# Designing an antibody Fv against a Chloroflexota NifU family protein

The target is a NifU family protein from Chloroflexota: MTDQTTTDEQRLKDLLQNISSYMEQYHNGWVKYVEFDGKVLKVQLGGACNGCDLTQTTLNGWIAGTIKPFFPQIESVEAV

The starting Fv, numbered sequentially along each chain: VH: QVQLVQSGAEVKKPGSSVKVSCKASGGSFDDYEVSWVRQAPGQGLEWMGGIAPPVEYTNYAQKFQGRVTITADESSAYMELSSLRSEDTAVYYCATLELFKEIYGFQYWGQGTLVTVSS VL: DIQMTQSPSTLSASVGDRVTITCRASQNVNKFVAWYQQKPGKAPNLLIYKASNLYTGVPSRFSGSGSGTEFTLTISSLQPDDLATYYCQQYLDGRTFGQGTKVEVK

The two are predicted to dock like this:
């Protein structure tokens, strides 16, 4: 059943794009999808978010909290 | 804890649209997901879709894809259902969950809005 | 969409009885199931989340179990206040309610 897995990955990328757009508008930063192993979502962070008032740990927590209601199988979000 | 107040009952003709509102009393939806759930008279609960207001991400039930639009602003969420039919007569609830509690069941519910579709 | 099938549709039980309601998912939903109680004329209330976790303020006579495709809600000793309709809901992929189980007190 590869079609469902592909659909889930695309929905996750779409959600990350919305999160990235929010970060661009309010924090002058961004997030990009790297990989998802079924439990851990790896992302890349960039822009002003690396040097602003938010720590990387706090930002990863906010991203995870926003994603998990839609993808409860995700256990953690890690920046690479 | 958030209190949700919905707009009043509406009577609509077939083919028209309805927009129901849900306001977070004394607060905002910054840390919440908001969903819409309907219940036809004497029938069960039916999830229509939801939105994460800060990032404006929406997820719709397949049955309603193309007919429902869910939006939000700072303290209100909205559900618009188009091309109404008599089968859309129902009580429409907004329901929320707190993003960071990892509960993901709907913790808070509005009072419901009766929408009646009749010719 | 993932379908949730509840049984029974209606049950009648006496105060003090043990009541069991079952819910079957059309595919594996892991533990991502919630249970709700709805009293006549009222919005639903959350009882159980993640199959077995009791939500804050819910009486301890309520419990949930299951994983994968089969889930149960149990009321260990039915009280008059438990007259309601009960719904399961999967939340792994979108959200889908079961059709409900109406519990009547005889």

All structures here are predicted, and every change in binding is a computational model's assessment rather than a measurement.

## The Arg11 patch and the Pro72 loop

The first candidate is VH Asn59Asp/VL Asp93Ser (binder residues carry VH or VL, and unlabelled residues are the target's). VH Asn59 rests against Phe70, while VL Asp93 hydrogen bonds to Gln4 and pairs with Arg11 but sits near the like-charged Asp8. The candidate scores above the starting design and becomes the parent sequence. VH Asp59 takes over the salt bridge to Arg11 and keeps Phe70, while VL Ser93 only grazes Asp8 and Arg11. Moving the charge probably preserves the ion pair while easing repulsion from Asp8.

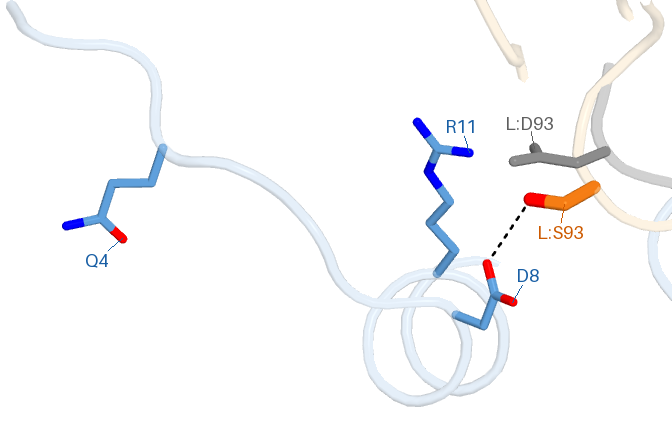
VL Asp93Ser beside Gln4, Asp8 and Arg11, with the old side chain gray, the new one orange and target residues blue. Only one of the repeated predictions is pictured each time, with dashes for its possible hydrogen bonds; the text follows the consensus of the predictions, so the two can differ.

Next is VH Phe100Leu/VL Phe32Tyr. VH Phe100 lies against Trp62 and Gly65, and VL Phe32 against the loop residues Pro72 and Gln73. This pair ranks lower than the parent sequence. VL Tyr32 keeps its contacts and adds a hydrogen bond to the Pro72 backbone, but VH Leu100 loses Trp62 and merely brushes Gly61 and Gly65. The missing ring is the likelier cost, since glycine leaves a flat helix surface that suits an aromatic face.

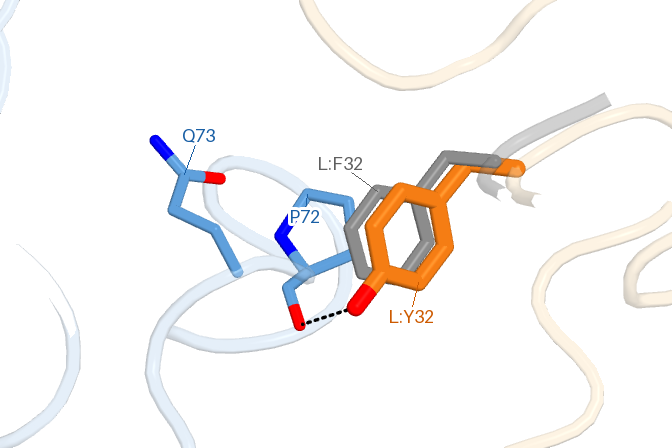
VL Phe32Tyr with Pro72 and Gln73.

## Around Tyr22 and Trp62

VH Val55Arg/VL Tyr91Asp changes a valine nestled among Asn18, Ile19, Tyr22, Trp62 and Thr66, with a backbone hydrogen bond to Asn18, and a tyrosine touching Pro72. The candidate comes out far behind in the prediction. The model finds no reliable binding orientation, so there are no new contacts to read. A long, charged arginine plausibly cannot fit the largely hydrophobic valine site, though the aspartate may contribute.

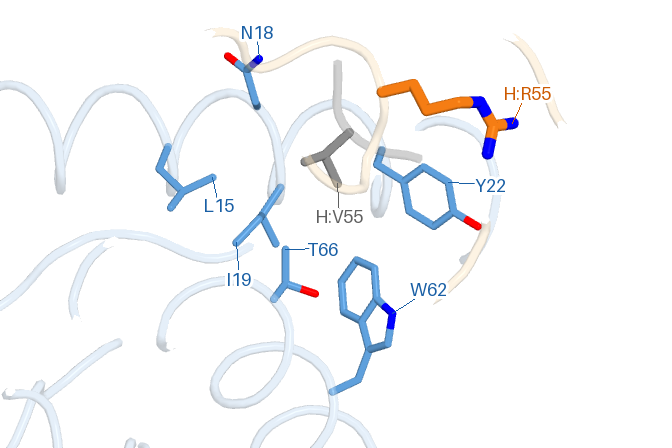
VH Val55Arg, laid onto the parent sequence's pose, among Leu15, Asn18, Ile19, Tyr22, Trp62 and Thr66.

In VH Pro54Leu/Phe100Tyr, the proline hardly reaches Tyr22 and the phenylalanine covers Trp62 and Gly65. The result is predicted to bind more tightly, and both substitutions enter the parent sequence. VH Leu54 now sits against Tyr22, VH Tyr100 keeps the ring's contacts, and VH Leu99 gains contact with Pro69. Fuller nonpolar coverage may explain the gain, but neither substitution is tested alone.

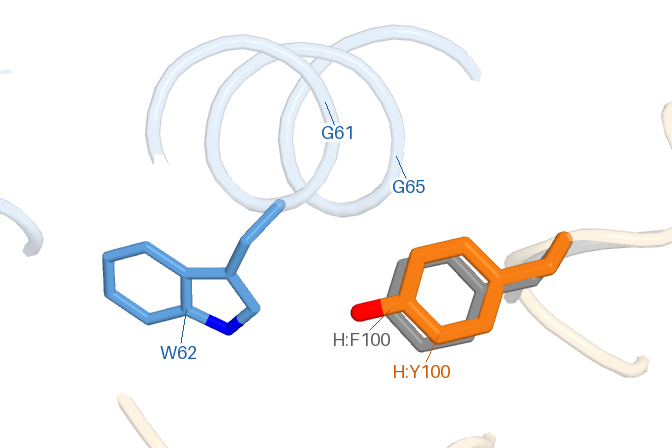
VH Phe100Tyr with Gly61, Trp62 and Gly65.

## Lys68 to Gln73, and CDR-L3

VH Tyr104Glu/VL Phe32Ala replaces two neighbouring rings, the first touching Lys68, Pro69 and Pro72, the second Pro72 and Gln73. It scores far below the parent sequence. Neither new residue holds a lasting contact. The VH Glu102 salt bridge to Lys68 also goes, as does a hydrogen bond that VL Ser93 makes to Asp8 in the parent sequence. Uncovering this proline-rich surface probably loosens the surrounding contacts too.

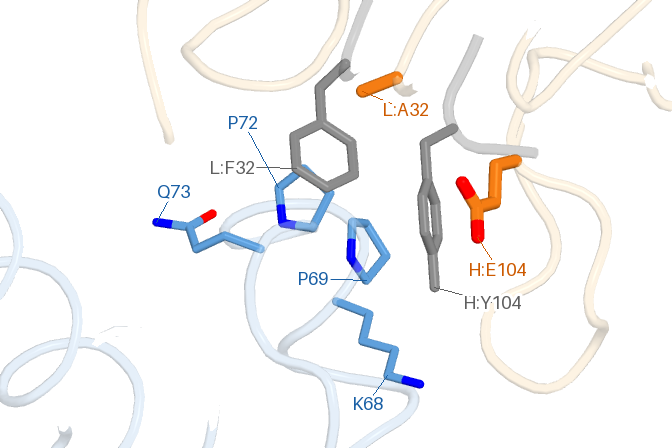
VH Tyr104Glu/VL Phe32Ala with Lys68, Pro69, Pro72 and Gln73.

The following candidate is VH Glu33Tyr/VL Ser93Thr. The glutamate touches Phe70, and the serine hydrogen bonds to Gln4 and Asp8. The score is essentially unchanged, and the parent sequence stays. VH Tyr33 reaches both Pro69 and Phe70, while VL Thr93 has no persistent partner. A gain and a loss may cancel, or both may matter little.

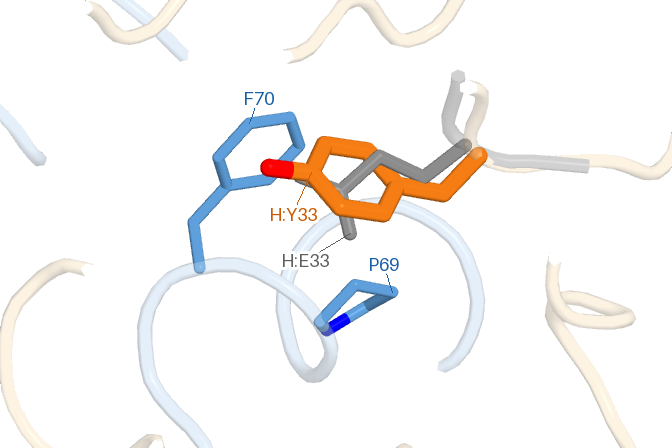
VH Glu33Tyr with Pro69 and Phe70.

VH Tyr104Arg/VL Ser93Arg puts positive charges in place of the ring over Lys68, Pro69 and Pro72 and the serine bonded to Gln4 and Asp8. It ranks far lower. VH Arg104 retains Lys68 and Pro69 but not Pro72. VL Arg93 forms a salt bridge with Asp8 yet lies close to Arg11. Each arginine thus has a positive neighbour on the target, and repulsion may outweigh the new ion pair.

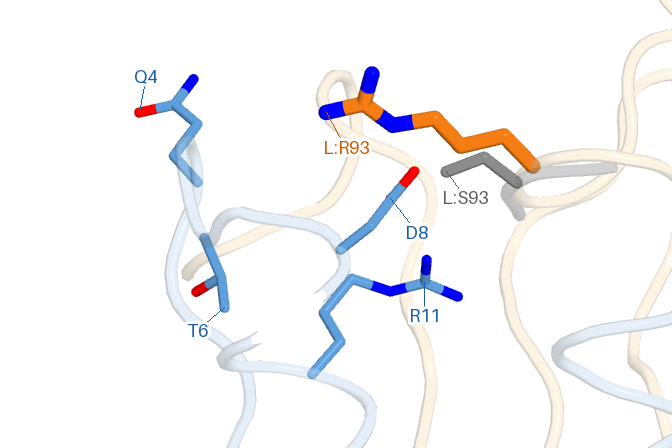
VL Ser93Arg with Gln4, Thr6, Asp8 and Arg11.

## The Asp14 to Asn18 helix face

With VH Tyr57Met/VL Tyr91Met, two tyrosines change. VH Tyr57 spans Asp14, Leu15, Asn18 and Phe70 and hydrogen bonds to the Arg11 backbone, while VL Tyr91 touches Pro72. The candidate is greatly inferior by the score. VH Met57 keeps only Leu15 and Phe70, and VL Met91 just skims Pro69 and Pro72. VL Ser93 loses its hydrogen bonds, although VL Arg95 gains one to the Pro69 backbone. A narrow, flexible chain seems unable to cover the helix face as the ring does.

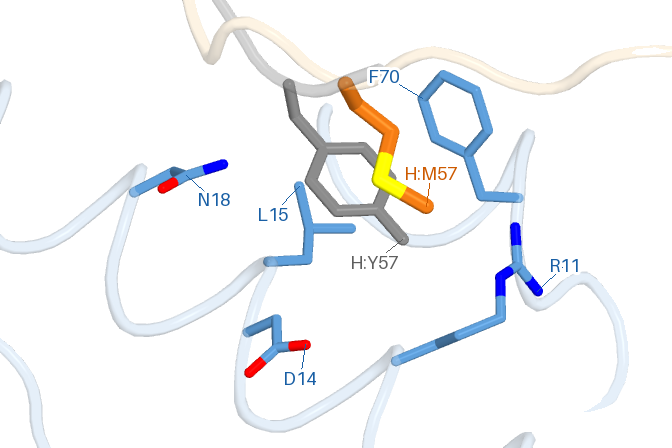
VH Tyr57Met with Arg11, Asp14, Leu15, Asn18 and Phe70.

VH Tyr57His/Tyr104Val changes the same helix-facing tyrosine along with the one over Lys68, Pro69 and Pro72. Predicted binding is weaker. VH His57 keeps the side-chain contacts and hydrogen bonds to Asn18 instead of Arg11, but VH Val55 loses its hold on Asn18 and VH Glu33 leaves Phe70. VH Val104 reaches only Lys68. Either a shifted CDR-H2 or the uncovered prolines could be responsible.

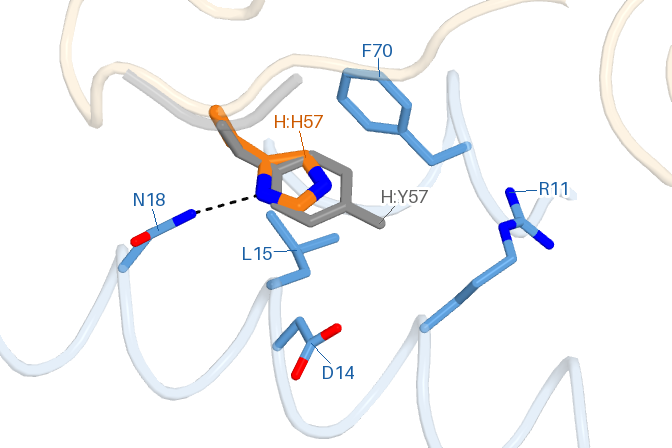
VH Tyr57His with Arg11, Asp14, Leu15, Asn18 and Phe70.

## Thr66, Phe70 and Arg11

In VH Glu33Val/Leu99Lys, the glutamate being replaced touches Phe70 and the leucine touches Pro69. This candidate comes out ahead in the prediction and becomes the parent sequence. VH Val33 contacts both Pro69 and Phe70, while VH Lys99 keeps Pro69 and adds a hydrogen bond to Thr66. Valine suits that nonpolar patch, and lysine offers a hydrocarbon stem with a polar tip. Since tyrosine at VH 33 made the same contacts without a net gain, the lysine may matter, but that candidate also altered VL 93.

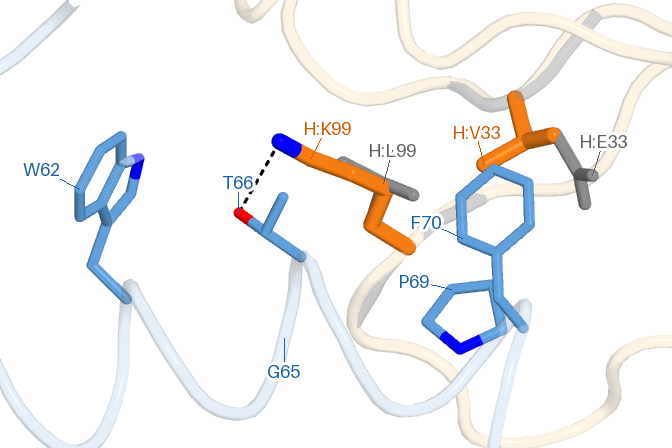
VH Glu33Val/Leu99Lys with Trp62, Gly65, Thr66, Pro69 and Phe70.

VH Asp59Ala/Tyr104Lys replaces the aspartate that pairs with Arg11 and touches Phe70, plus the tyrosine now lying on Lys68 and Pro69. It scores below the parent sequence. VH Ala59 keeps only Phe70, VH Lys104 makes no stable contact, and the VH Glu102 salt bridge and the VL Ser93 bond to Asp8 disappear. VH Ile103 moves onto Lys68 and Pro69, and VL Arg95 bonds to the Pro69 backbone, apparently without making up the loss. Placing a positive charge near Lys68 is again a plausible cause.

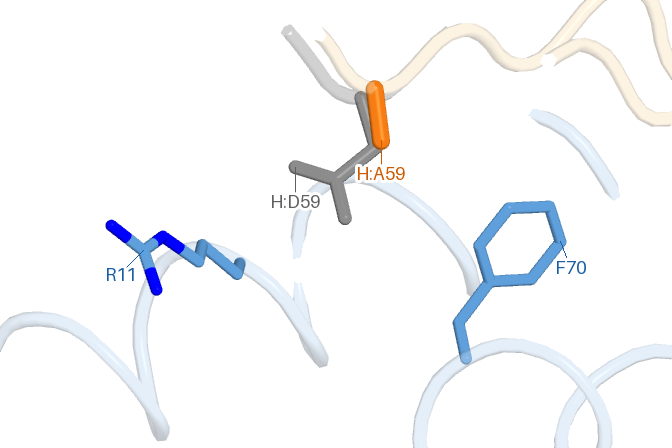
VH Asp59Ala with Arg11 and Phe70.

VH Asp59Gln/VL Gly94Tyr alters that aspartate again, together with a glycine that scarcely meets Arg11. The two sequences rank about level, so the parent sequence is kept. VH Gln59 retains Phe70 without the salt bridge, and VL Tyr94 leans against Arg11. Either the ring compensates or the ion pair is worth little here.

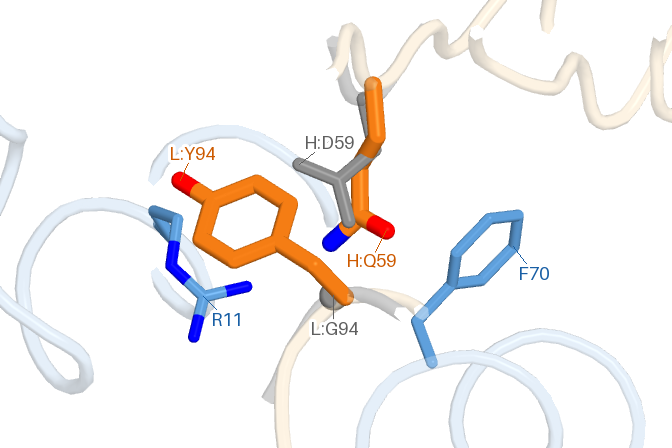
VH Asp59Gln/VL Gly94Tyr with Arg11 and Phe70.

## CDR-H2 and the rim of the interface

VH Tyr57Glu/VL Phe32Trp exchanges the ring over Asp14, Leu15, Asn18 and Phe70 and the ring on Pro72 and Gln73. It is predicted to bind much more weakly. VH Glu57 hydrogen bonds to Asn18 and still touches Leu15 and Phe70, but loses Asp14, and VL Trp32 keeps only Pro72. The backbone bonds from VH Val55 and VH Glu56 to Asn18 vanish, as does the VL Ser93 bond to Asp8. An acid near Asp14 and against nonpolar residues probably unsettles CDR-H2, though the bulkier tryptophan may share the blame.

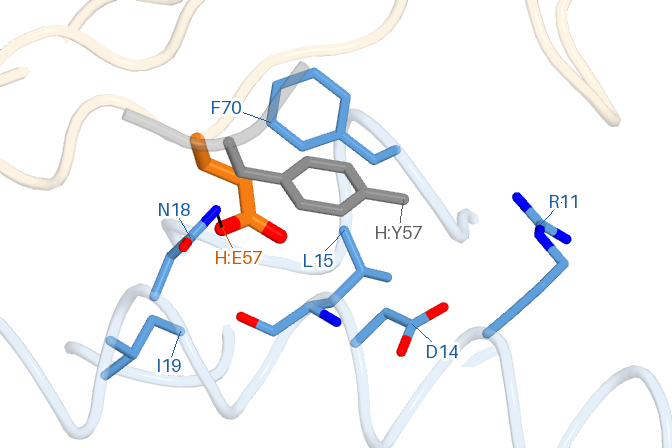
VH Tyr57Glu with Arg11, Asp14, Leu15, Asn18, Ile19 and Phe70.

VH Asp59Glu/Tyr104Met lengthens the acid serving Arg11 and Phe70 and swaps the ring on Lys68 and Pro69 for a flexible chain. The prediction shows no real difference, and neither substitution is kept. Both new residues reproduce the old contacts, although VL Leu92 loses Gln73 and VL Ser93 loses Asp8. VH 104 therefore seems to need an uncharged side chain long enough to reach Pro69, not necessarily a ring.

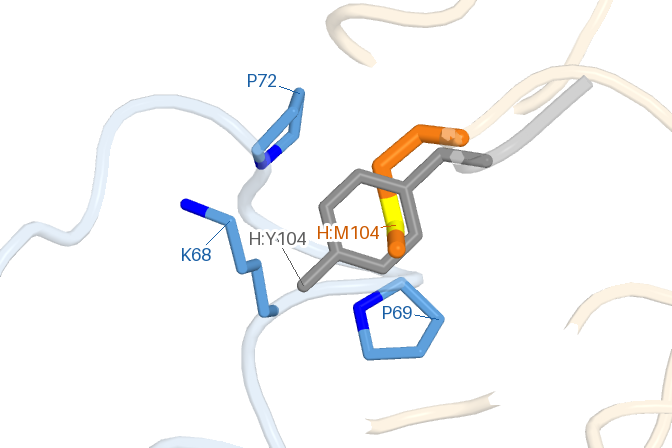
VH Tyr104Met with Lys68, Pro69 and Pro72.

In VH Leu54Gln/VL Tyr91Asn, amides replace a leucine on Tyr22 and Trp62 and a tyrosine on Pro72. The candidate roughly ties with the parent sequence, which stays. VH Gln54 keeps both aromatic neighbours and hydrogen bonds to Trp62, while VL Asn91 nearly loses Pro72. Elsewhere VH Lys99 settles against Thr66, VL Arg95 bonds to the Pro69 backbone, and VL Ser93 releases Asp8. This tolerance at VL 91 suggests that the earlier losses involving it owed more to VH 55 and VH 57.

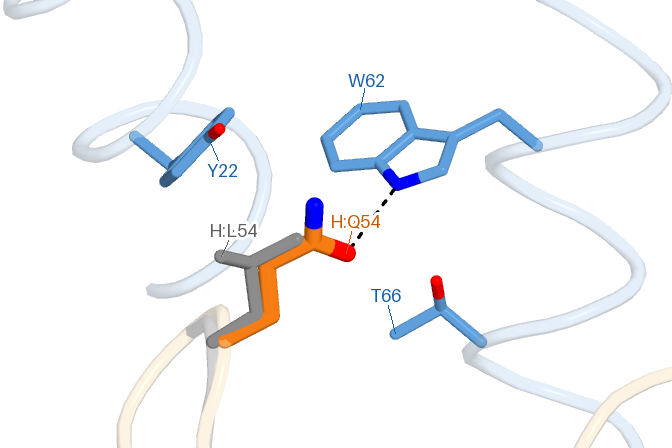
VH Leu54Gln with Tyr22, Trp62 and Thr66.

VH Tyr57Phe/Asp59Asn removes the hydroxyl from the ring over Asp14, Leu15, Asn18 and Phe70, and the charge from Arg11's partner. It scores about the same and is not carried forward. VH Phe57 keeps all those contacts, and VH Asn59 hydrogen bonds to Arg11 while staying on Phe70. The ring appears to matter more than its hydroxyl, and a neutral partner seems sufficient for Arg11.

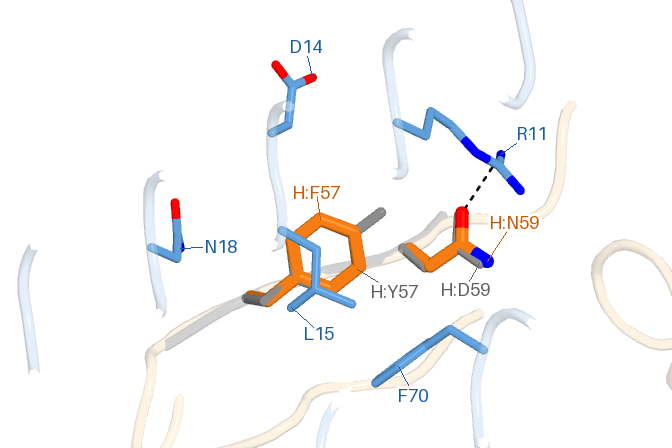
VH Tyr57Phe/Asp59Asn with Arg11, Asp14, Leu15, Asn18 and Phe70.

## What the target wants from a binder

The best design carries VH Glu33Val/Pro54Leu/Asn59Asp/Leu99Lys/Phe100Tyr and VL Asp93Ser. It ranks far higher than the starting Fv, with a confidently predicted interface.

Its sequence is: VH: QVQLVQSGAEVKKPGSSVKVSCKASGGSFDDYVVSWVRQAPGQGLEWMGGIAPLVEYTDYAQKFQGRVTITADESSAYMELSSLRSEDTAVYYCATLEKYKEIYGFQYWGQGTLVTVSS VL: DIQMTQSPSTLSASVGDRVTITCRASQNVNKFVAWYQQKPGKAPNLLIYKASNLYTGVPSRFSGSGSGTEFTLTISSLQPDDLATYYCQQYLSGRTFGQGTKVEVK

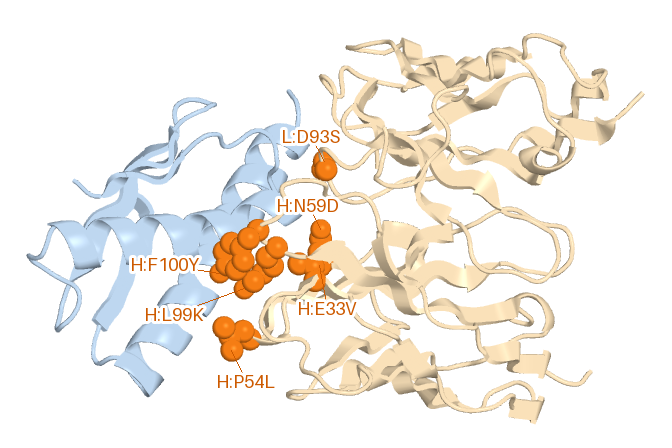
The final complex, with the target pale blue, the binder pale orange and side chains that differ from the start as orange spheres.

Because substitutions came in pairs, preferences at single positions are inferences. The predictions favor a CDR-H2 anchor: compact, nonpolar VH Val55 among Ile19, Tyr22 and Trp62, backbone hydrogen bonds to Asn18, and tyrosine or phenylalanine at VH 57 over Leu15 and Phe70. They also favor an aromatic at VH 100 on Trp62 and Gly65, tyrosine or methionine at VH 104 on Lys68 and Pro69, and VL Phe32 on the Pro72 loop.

Around that core, the favored design has VH Val33 on Pro69 and Phe70, VH Lys99 reaching Thr66, VH Glu102 paired with Lys68, and a small, neutral residue at VL 93. Leucine or glutamine serves at VH 54, and an acid or amide at VH 59.

The predictions argue against charges at VH 55, VH 57, VH 104 and VL 93, and against shrinking the side chains that cover the helix faces and prolines. A new hydrogen bond or salt bridge does not appear to repay lost packing or a like charge nearby.